The target is a Uma2 family endonuclease from the bacterium Hymenobacter sp. BRD67, and the chain used here may be only one domain of it. The binder is a minibinder of 75 residues. Every structure and every binding outcome described here comes from a structure prediction model; nothing was measured.

Target sequence: MGKRYNSLSLAPTTAIEILSPTQALDLLITKIREFYFPAGVQSAWLIAPAVKSVYLFLPGQPAKVYGSGTLHDPITQFDVSLEALFK

Starting binder sequence: DEEKEKEKLFKILLYLKKEFKKKGDKKIEKQEKIVLKLLKVFLKKGSDGTEIKVRAKFDENGNIEITVELPNPSQ

Here is the predicted structure of the unmutated complex.
């Protein structure tokens, strides 16, 4: 077995965090901005089921908050309806 | 090719359903529903020939972490 760079140098394109019912948003926001983005992740979603909201994060930009309608992630081109997601 | 990709996604779905059954906690019921709907979206996307690598796990605080890797970002 030679050296393996692949697992460390291949950050996922997108990370999605679904909040535990007992956890605060701050821990996941910190993880997104201080771990995911420095590692090379290009977009992140934070899903807060208790308040039926989704936050879209892109590096260097304020979070975009969705309470209704459709989230569009420009990195992955995924579209997710909040109504469908939280039904 | 596409059939093997769908089988990999189905194995991830089965793994996650087992993990949710082990938890059995009503507090995570909303998380479970959301994961299943997201995986359905990812599975549908993969059926158009896009190779998608999806991983999912519970973290140490009970949040669900999903990571998606797309082939396009030669970036």
């Amino acid at each position: 077995m030679g050296k393996r760079y692949n697992s460390l140098s291949l950050a996922p394109t997108t990370a999605i965090e679904i909040l535990s019912p007992t956890q605060a948003l701050d821990l996941l926001i910190t993880k997104i901005r201080e771990f995911y983005f420095p590692a090379g992740v290009q977009s992140a979603w934070l899903i807060a089921p208790a308040v039926k909201s989704v936050y879209l994060f892109l590096p260097g930009q304020p979070a975009k908050v969705y309470g209704s309608g459709t989230l569009h992630d420009p990195i992955t081109q995924f579209d997710v309806s909040l109504e469908a997601l939280f039904k | 090719d596409e059939e093997k990709e769908k089988e990999k996604l189905f194995k991830i779905l089965l793994y996650l359903k087992k993990e949710f059954k082990k938890k059995g906690d009503k507090k995570i019921e909303k998380q479970e529903k959301i994961v299943l709907k997201l995986l359905k979206v990812f599975l549908k996307k993969g059926s158009d020939g896009t190779e998608i690598k999806v991983r999912a796990k519970f973290d140490e605080n009970g949040n669900i972490e999903i990571t998606v890797e797309l082939p396009n970002p030669s970036q």

The site on the target is mostly greasy, with polar edges. At its center is a strand, Thr13 to Ile18, whose edge is open for pairing. It runs into a loop, Leu19 to Gln23, that includes Pro21. Around these lie Trp45, Ile47, Pro49 and Phe78, and the chain's end, where Leu85 and Phe86 offer hydrophobic side chains and Ala84 and Lys87 offer backbone groups. Lys31 and Glu17 supply charge.

The starting binder meets this site with two elements. Its second helix lays Ile34, Leu38 and Phe42 against the greasy patch, while Gln31 and Lys37 hydrogen-bond through their side chains to the target's backbone. Its second strand pairs backbone to backbone with the target strand through Ile64, Ile66 and Val68. Beside them, the binder's Glu65 forms a salt bridge with the target's Lys31 but also sits near Glu17, a like charge.

The first variant is Ile34Val/Ile64Val/Thr67Leu, and it is predicted to improve binding. Val34 touches the same residues as the isoleucine did: Ile18, Ile47, Pro49, Leu85 and Phe86. Val64 also keeps its backbone pairing and its contact with Ile18. The clearest change is at position 67, on the strand, where threonine met only Pro12 and leucine reaches Pro12, Ala15 and Tyr36. The larger hydrophobic side chain probably helps, though the three substitutions were not tested apart. All three are carried forward.

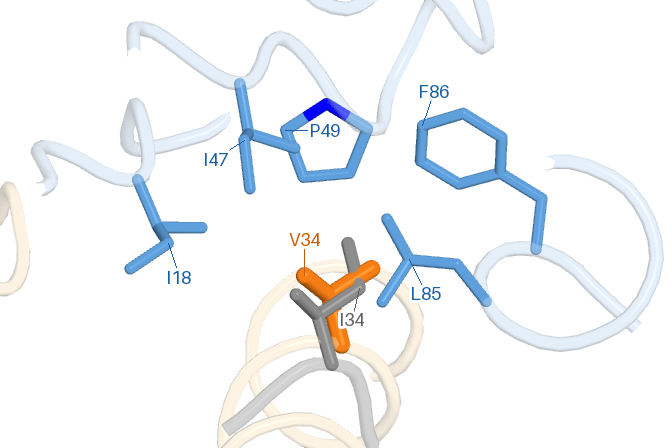
Close-up of Ile34Val with the target's Ile18, Ile47, Pro49, Leu85 and Phe86; the old side chain is gray, the new one orange and the target's residues blue. Each close-up shows one of several predicted models, with close polar atoms joined by dashes; the text follows the consensus of the predictions, so the two can differ.

Next comes Glu65Leu, in the middle of the binder's second strand. It is predicted to be tolerated, with binding about the same, so the best design so far stays as it was. Glutamate holds the target's Lys31 in a salt bridge and hydrogen-bonds to Tyr36, but lies close to Glu17. Leucine gives up both polar bonds and rests against Glu17 and Tyr36 instead. Losing the salt bridge may be offset by removing the like charge.

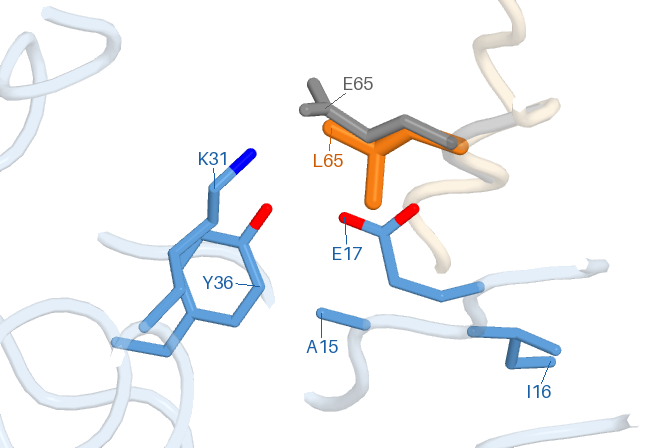
Close-up of Glu65Leu with the target's Ala15, Ile16, Glu17, Lys31 and Tyr36.

The variant Ile52Met/Glu69Lys/Pro73Gln changes two loop positions and, at 69, the far end of the second strand. Together the substitutions are predicted to strengthen binding, and they become part of the best design so far. Met52 keeps the contact with Phe78 that isoleucine had. Glu69 had only a glancing contact with Thr13, whereas Lys69 lies against Pro12. Position 73 has no lasting contact with the target before or after. The new contact at Lys69 may contribute, but the gain cannot be assigned to any one substitution.

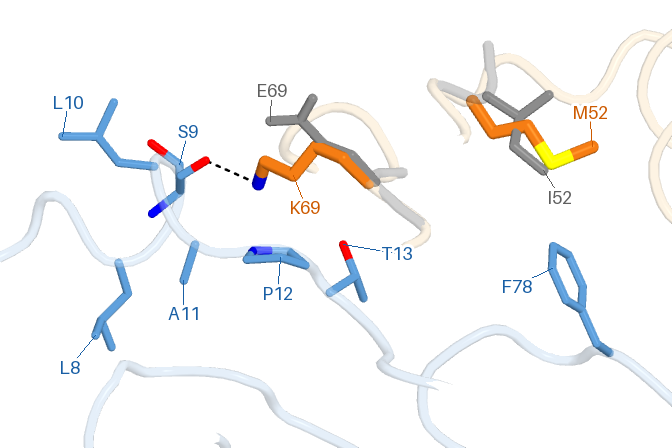
Close-up of Glu69Lys and Ile52Met with the target's Leu8, Ser9, Leu10, Ala11, Pro12, Thr13 and Phe78.

Lys37Val, on the binder's second helix, is tried alone, and it is predicted to weaken binding. The lysine does two jobs: its side chain hydrogen-bonds to the backbone of Ala84 and Lys87, and it also lies along Leu85. Valine still touches Ala84 and Leu85, but it is nonpolar and cannot make those hydrogen bonds, which is the likely reason for the loss. Lysine stays.

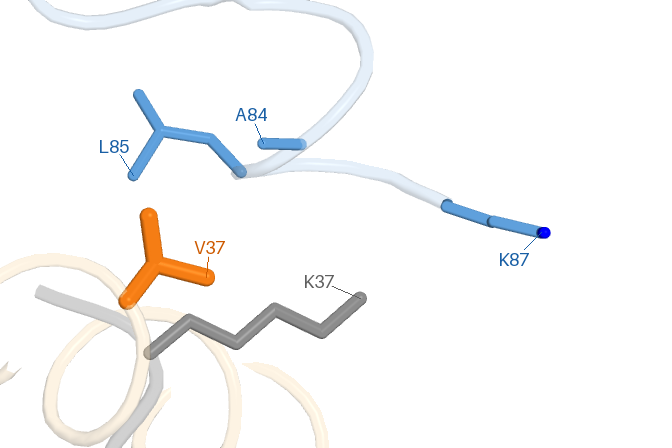
Close-up of Lys37Val with the target's Ala84, Leu85 and Lys87.

Lys30Ile also sits on the second helix, at the margin of the interface. This substitution is predicted to impair binding, and it is not kept. Lys30 only grazes Pro49 and Ala50, while isoleucine settles more firmly against Pro49. Judged by contacts alone that looks like a gain, so the contacts do not explain the result.

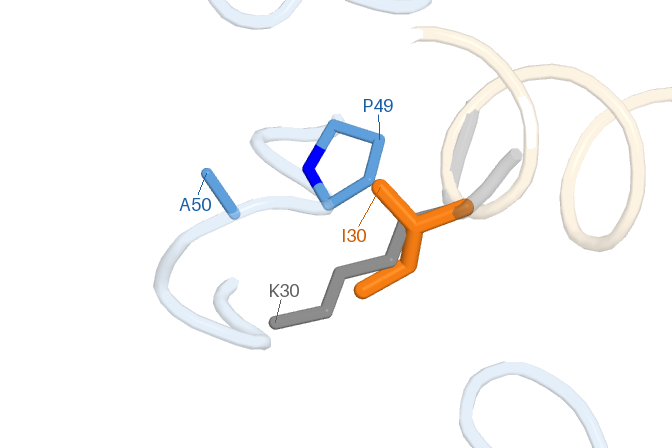
Close-up of Lys30Ile with the target's Pro49 and Ala50.

In Leu36Lys/Lys37Val/Lys40Pro, all three changes fall on the second helix. The combination is predicted to be severely damaging, and the binder ends up in a different pose. Neither Leu36 nor Lys40 had a lasting contact with the target, but Lys37 did, and its hydrogen bonds and its contact with Leu85 are gone. Proline is also a poor fit inside a helix, so Lys40Pro may have disturbed the binder's own fold. The shares of the three cannot be separated, and the best design so far is unchanged.

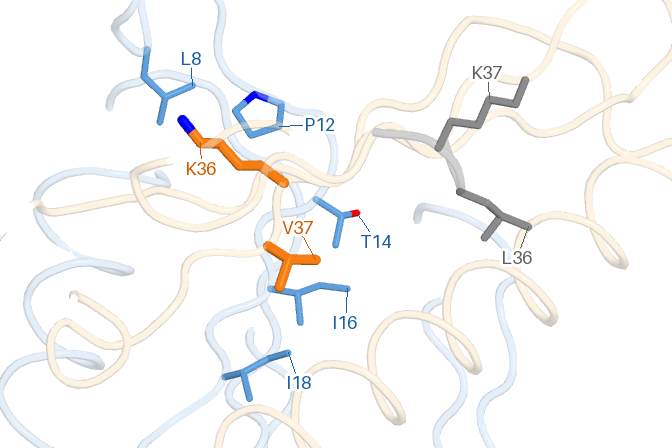
Close-up of Lys37Val and Leu36Lys, with the old binder laid onto the new pose, and the target's Leu8, Pro12, Thr14, Ile16 and Ile18.

Gln31Met/Val34Asn/Val68His touches both the helix and the strand. Binding is predicted to be weakened greatly, and the model no longer places the binder with any confidence, so there are no new contacts to read. Before the change, Gln31 hydrogen-bonded to the backbone of Ile18 and lay against Leu19 and Pro21, Val34 filled the greasy patch, and Val68 paired with Thr13 and Thr14. Polar asparagine in that hydrophobic patch is a plausible culprit, but any of the three could be responsible. None is retained.

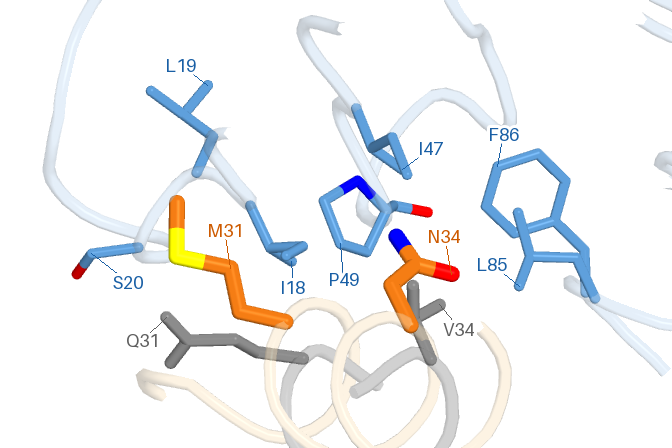
Close-up of Gln31Met and Val34Asn, with the variant laid onto the earlier design's pose, and the target's Ile18, Leu19, Ser20, Ile47, Pro49, Leu85 and Phe86.

Glu65Leu returns, this time on a best design that carries Met52, Lys69 and Gln73. Once more it is predicted to be tolerated, with no clear change in either direction, and glutamate remains. The exchange is familiar: the salt bridge with Lys31 and the hydrogen bond to Tyr36 give way to contacts with Glu17 and Tyr36. The same balance of lost salt bridge and relieved like charge would fit here too.

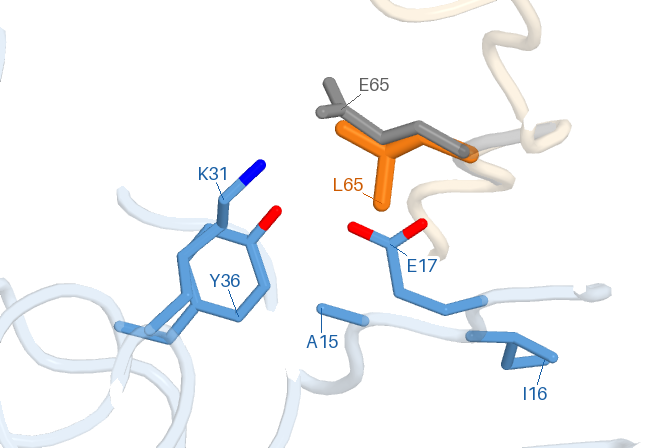
Close-up of Glu65Leu in the updated design with the target's Ala15, Ile16, Glu17, Lys31 and Tyr36.

Asn61Lys lies in the loop before the second strand. The substitution is predicted to leave binding about where it was, and it is not adopted. Asparagine touches the target's Gln23; the longer lysine touches Gln23 and Leu27 as well. The extra contact seems to add little, perhaps because it lies at the polar edge of the site.

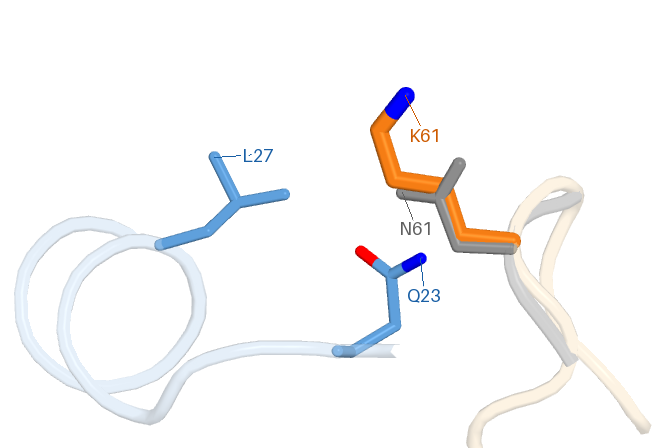
Close-up of Asn61Lys with the target's Gln23 and Leu27.

Ile28Leu, near the start of the binder's second helix, is predicted to be advantageous, and Leu28 joins the best design so far. Isoleucine and leucine are the same size and equally greasy, differing only in where the side chain branches, and both rest against Pro21. Elsewhere, Phe42 loses a contact with Trp45. The listed contacts therefore do not account for the gain; a better fit of the leucine shape is possible but unproven.

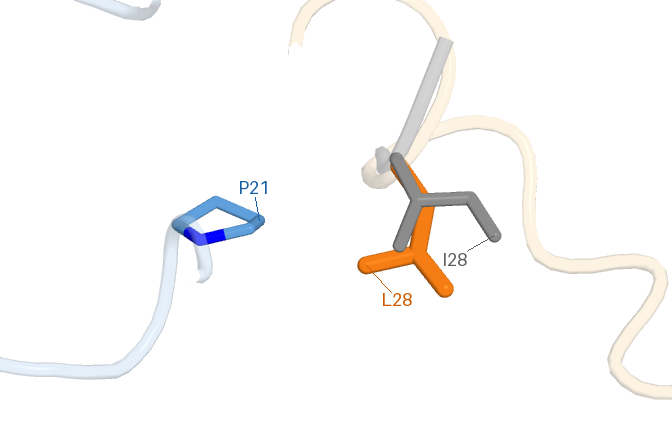
Close-up of Ile28Leu with the target's Pro21.

The variant Lys45Arg/Glu65Tyr/Val68Gly is predicted to impair binding severely, and again no reliable pose emerges. Lys45 had lain against Phe78, Glu65 had bridged to Lys31, and Val68 had paired with the backbone of Thr13 and Thr14. Glycine is flexible and lacks a side chain, so it may loosen the strand that does this pairing. That remains a guess, since the three changes came together. The best design so far is kept.

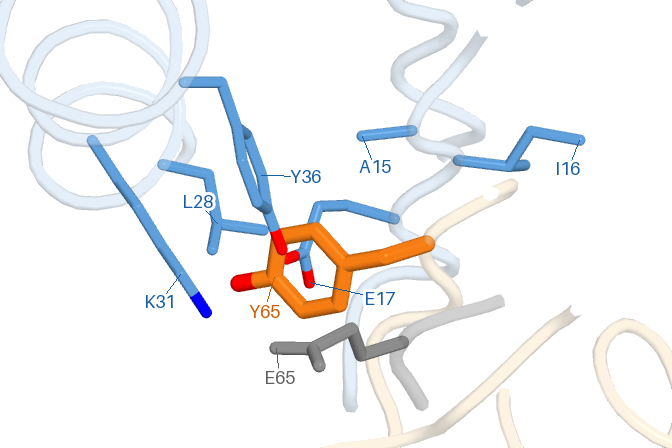
Close-up of Glu65Tyr, with the variant laid onto the earlier design's pose, and the target's Ala15, Ile16, Glu17, Leu28, Lys31 and Tyr36.

Val64Trp is a single substitution on the second strand, and it is predicted to be highly damaging. Trp64 keeps the backbone pairing with Ile18 and still touches its side chain. The losses are next door, on the helix: Gln31 no longer hydrogen-bonds to the backbone of Ile18, and both Gln31 and Leu28 come away from Pro21. A new salt bridge between the binder's Asp59 and the target's Lys31 does not make up for it. Tryptophan is far larger than valine and probably crowds its neighbors. Valine stays.

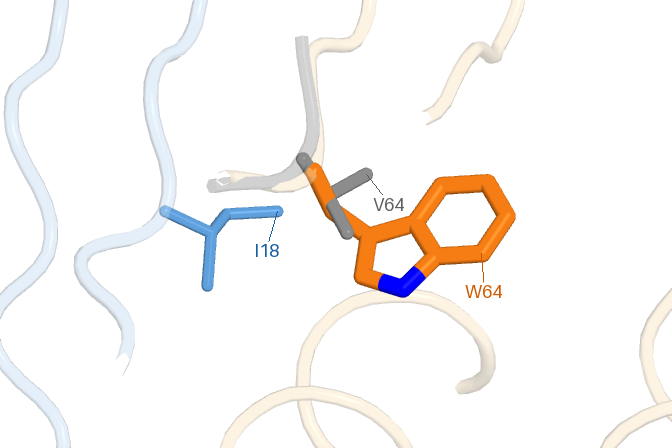
Close-up of Val64Trp with the target's Ile18.

Val68Ile/Lys69Gln/Gln73Pro alters the end of the second strand and the loop after it. As a set, the changes are predicted to be tolerated, with binding about the same, and they are not carried forward. Ile68 keeps the pairing with Thr13 and Thr14. In the current best design, Lys69 hydrogen-bonds to the backbone of Ser9; Gln69 bonds to that of Leu10 instead. Gln73, which now touches Thr13 and hydrogen-bonds to Gln42, gives way to a proline with only a slight contact at Ile75. One polar side chain replacing another at 69 may help explain the small effect.

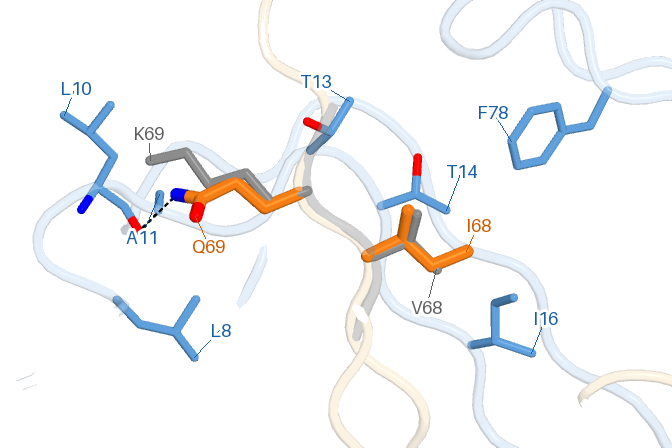
Close-up of Lys69Gln and Val68Ile with the target's Leu8, Leu10, Ala11, Thr13, Thr14, Ile16 and Phe78.

Thr50Ser, in the loop after the second helix, is predicted to make no real difference, and threonine remains. Threonine touches Phe78, while the smaller serine, one methyl group short, has no lasting contact. That contact appears to contribute little.

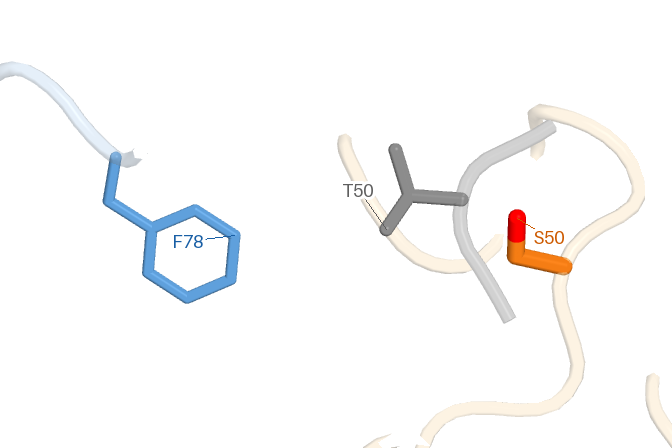
Close-up of Thr50Ser with the target's Phe78.

Leu38Asn/Lys45Glu/Glu65Phe is predicted to weaken binding strongly, and the binder shifts in its pose. Leu38 had rested against Ile16; Asn38 instead hydrogen-bonds to the backbone of Ala84 and Leu85. Glu45 loses the contact with Phe78, and Phe65 gives up the salt bridge with Lys31 to lie against Glu17. Replacing a greasy leucine with polar asparagine in the middle of the helix face may be a large part of the cost, but the trial does not isolate it. The best design so far stands.

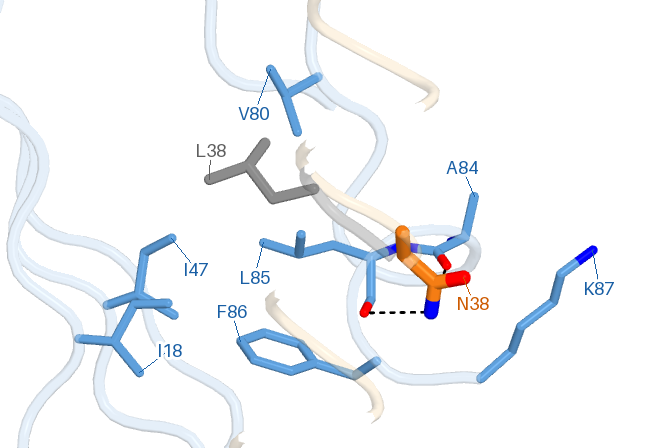
Close-up of Leu38Asn with the target's Ile18, Ile47, Val80, Ala84, Leu85, Phe86 and Lys87.

Lys30Ala revisits the margin of the helix. It is predicted to be tolerated, neither helping nor hurting noticeably, and lysine is kept. Alanine rests against Pro49, as isoleucine did at this position. Lysine's charge therefore does not seem essential here, and the contact with Pro49 does not by itself predict the outcome.

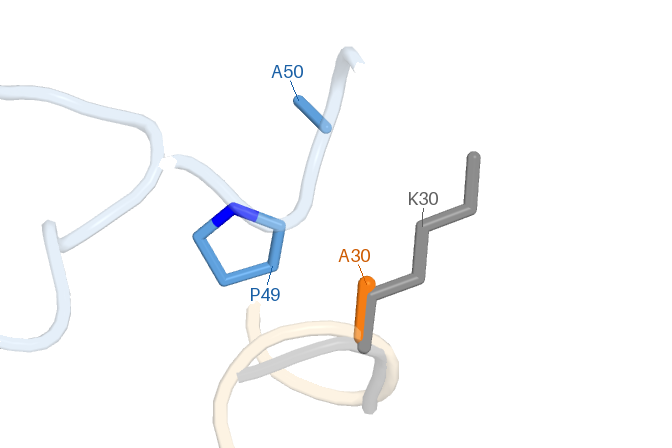
Close-up of Lys30Ala with the target's Pro49 and Ala50.

With Lys30Gly/Ile66Glu/Val68Ile, binding is predicted to be impaired severely, and the model finds no dependable pose. Ile66 had paired with the backbone of Ile16 and touched Ile18. Putting a charged glutamate in place of that greasy side chain is the likeliest problem, especially as Val68Ile was tolerated within an earlier set. Lys30Gly could still contribute. Nothing is carried forward.

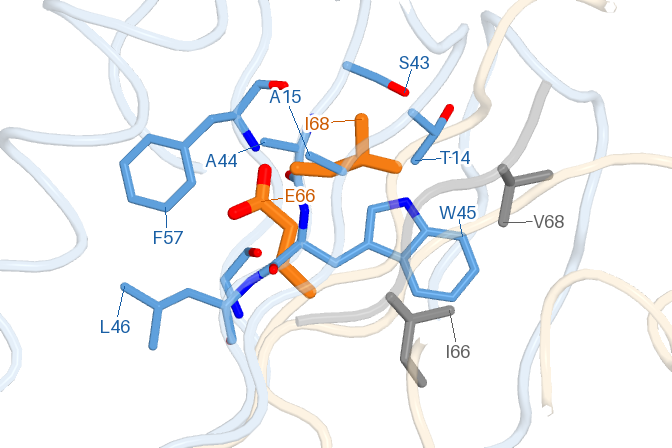
Close-up of Val68Ile and Ile66Glu, with the variant laid onto the earlier design's pose, and the target's Thr14, Ala15, Ser43, Ala44, Trp45, Leu46, Tyr55 and Phe57.

Leu38Tyr/Thr50Asp/Met52Ile combines one helix position with two in the loop, and it is predicted to be severely damaging. The pose shifts, and none of the three new side chains has a lasting contact with the target. Leu38 loses its place against Ile16, and Gln31 loses its hydrogen bond to the backbone of Ile18. Tyrosine, bulkier and more polar than leucine, may not fit at 38, but the aspartate could matter too. The best design so far is left unchanged.

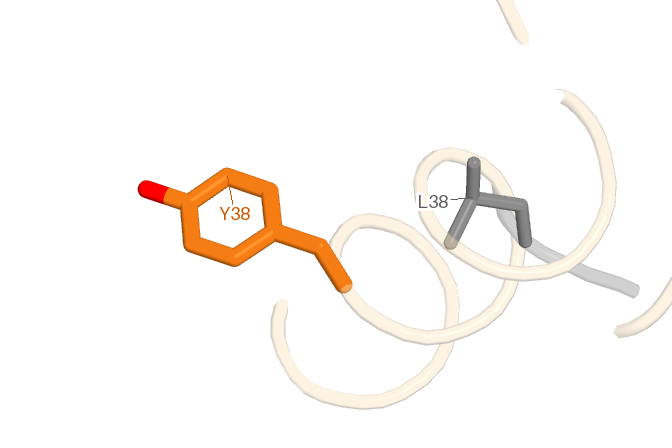
Close-up of Leu38Tyr, with the old binder laid onto the new pose; no target residue is close enough to be drawn.

The overall best is therefore the design that took up Ile28Leu, after the two earlier sets of three substitutions. It is predicted to bind far more strongly than the starting design, and its modelled pose is confident.

Final binder sequence: DEEKEKEKLFKILLYLKKEFKKKGDKKLEKQEKVVLKLLKVFLKKGSDGTEMKVRAKFDENGNVEILVKLPNQSQ

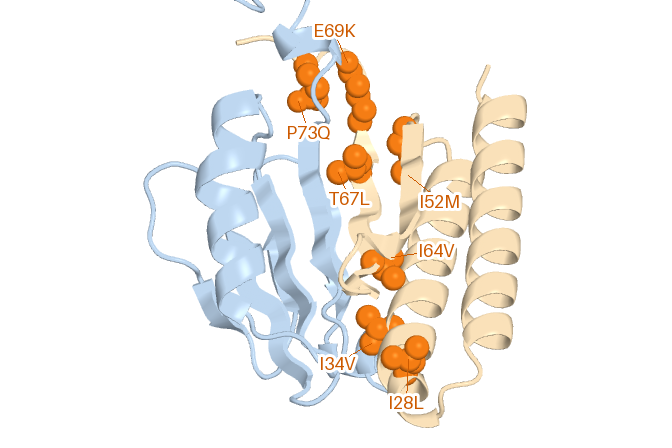
The whole final complex, with the target in pale blue, the binder in pale orange and the side chains that differ from the start as orange spheres.

What does this target want from a binder? The predictions favor a helix with a greasy face and a strand that pairs with Thr13 to Ile18. On the helix, position 34 suits a compact hydrophobic such as valine, set among Ile18, Ile47, Pro49, Leu85 and Phe86. Position 38 seems to want leucine, since both variants that replaced it fared far worse, though always alongside other changes. Leucine is preferred over isoleucine at 28, beside Pro21. Polar side chains matter where they reach exposed backbone: lysine at 37 is supported by a single substitution, while the case for glutamine at 31 rests on its contacts and on combined changes.

On the strand, position 64 favors valine and rejects bulky tryptophan. Position 66 probably needs a hydrophobic side chain, and 68 accepts valine or isoleucine, while the sets that placed histidine or glycine there failed. Leucine at 67 and lysine at 69 arrived in sets predicted to help, so their own shares are unknown. Other positions are more forgiving: 65 takes glutamate or leucine, 61 asparagine or lysine, 50 threonine or serine, and 30 lysine or alanine, but not isoleucine.

The predictions advise against putting polar or charged groups into the greasy patch, oversized side chains where the strand meets the helix, and proline within the helix, though the evidence on proline comes from one combined variant. They also show that an added contact is not always a gain.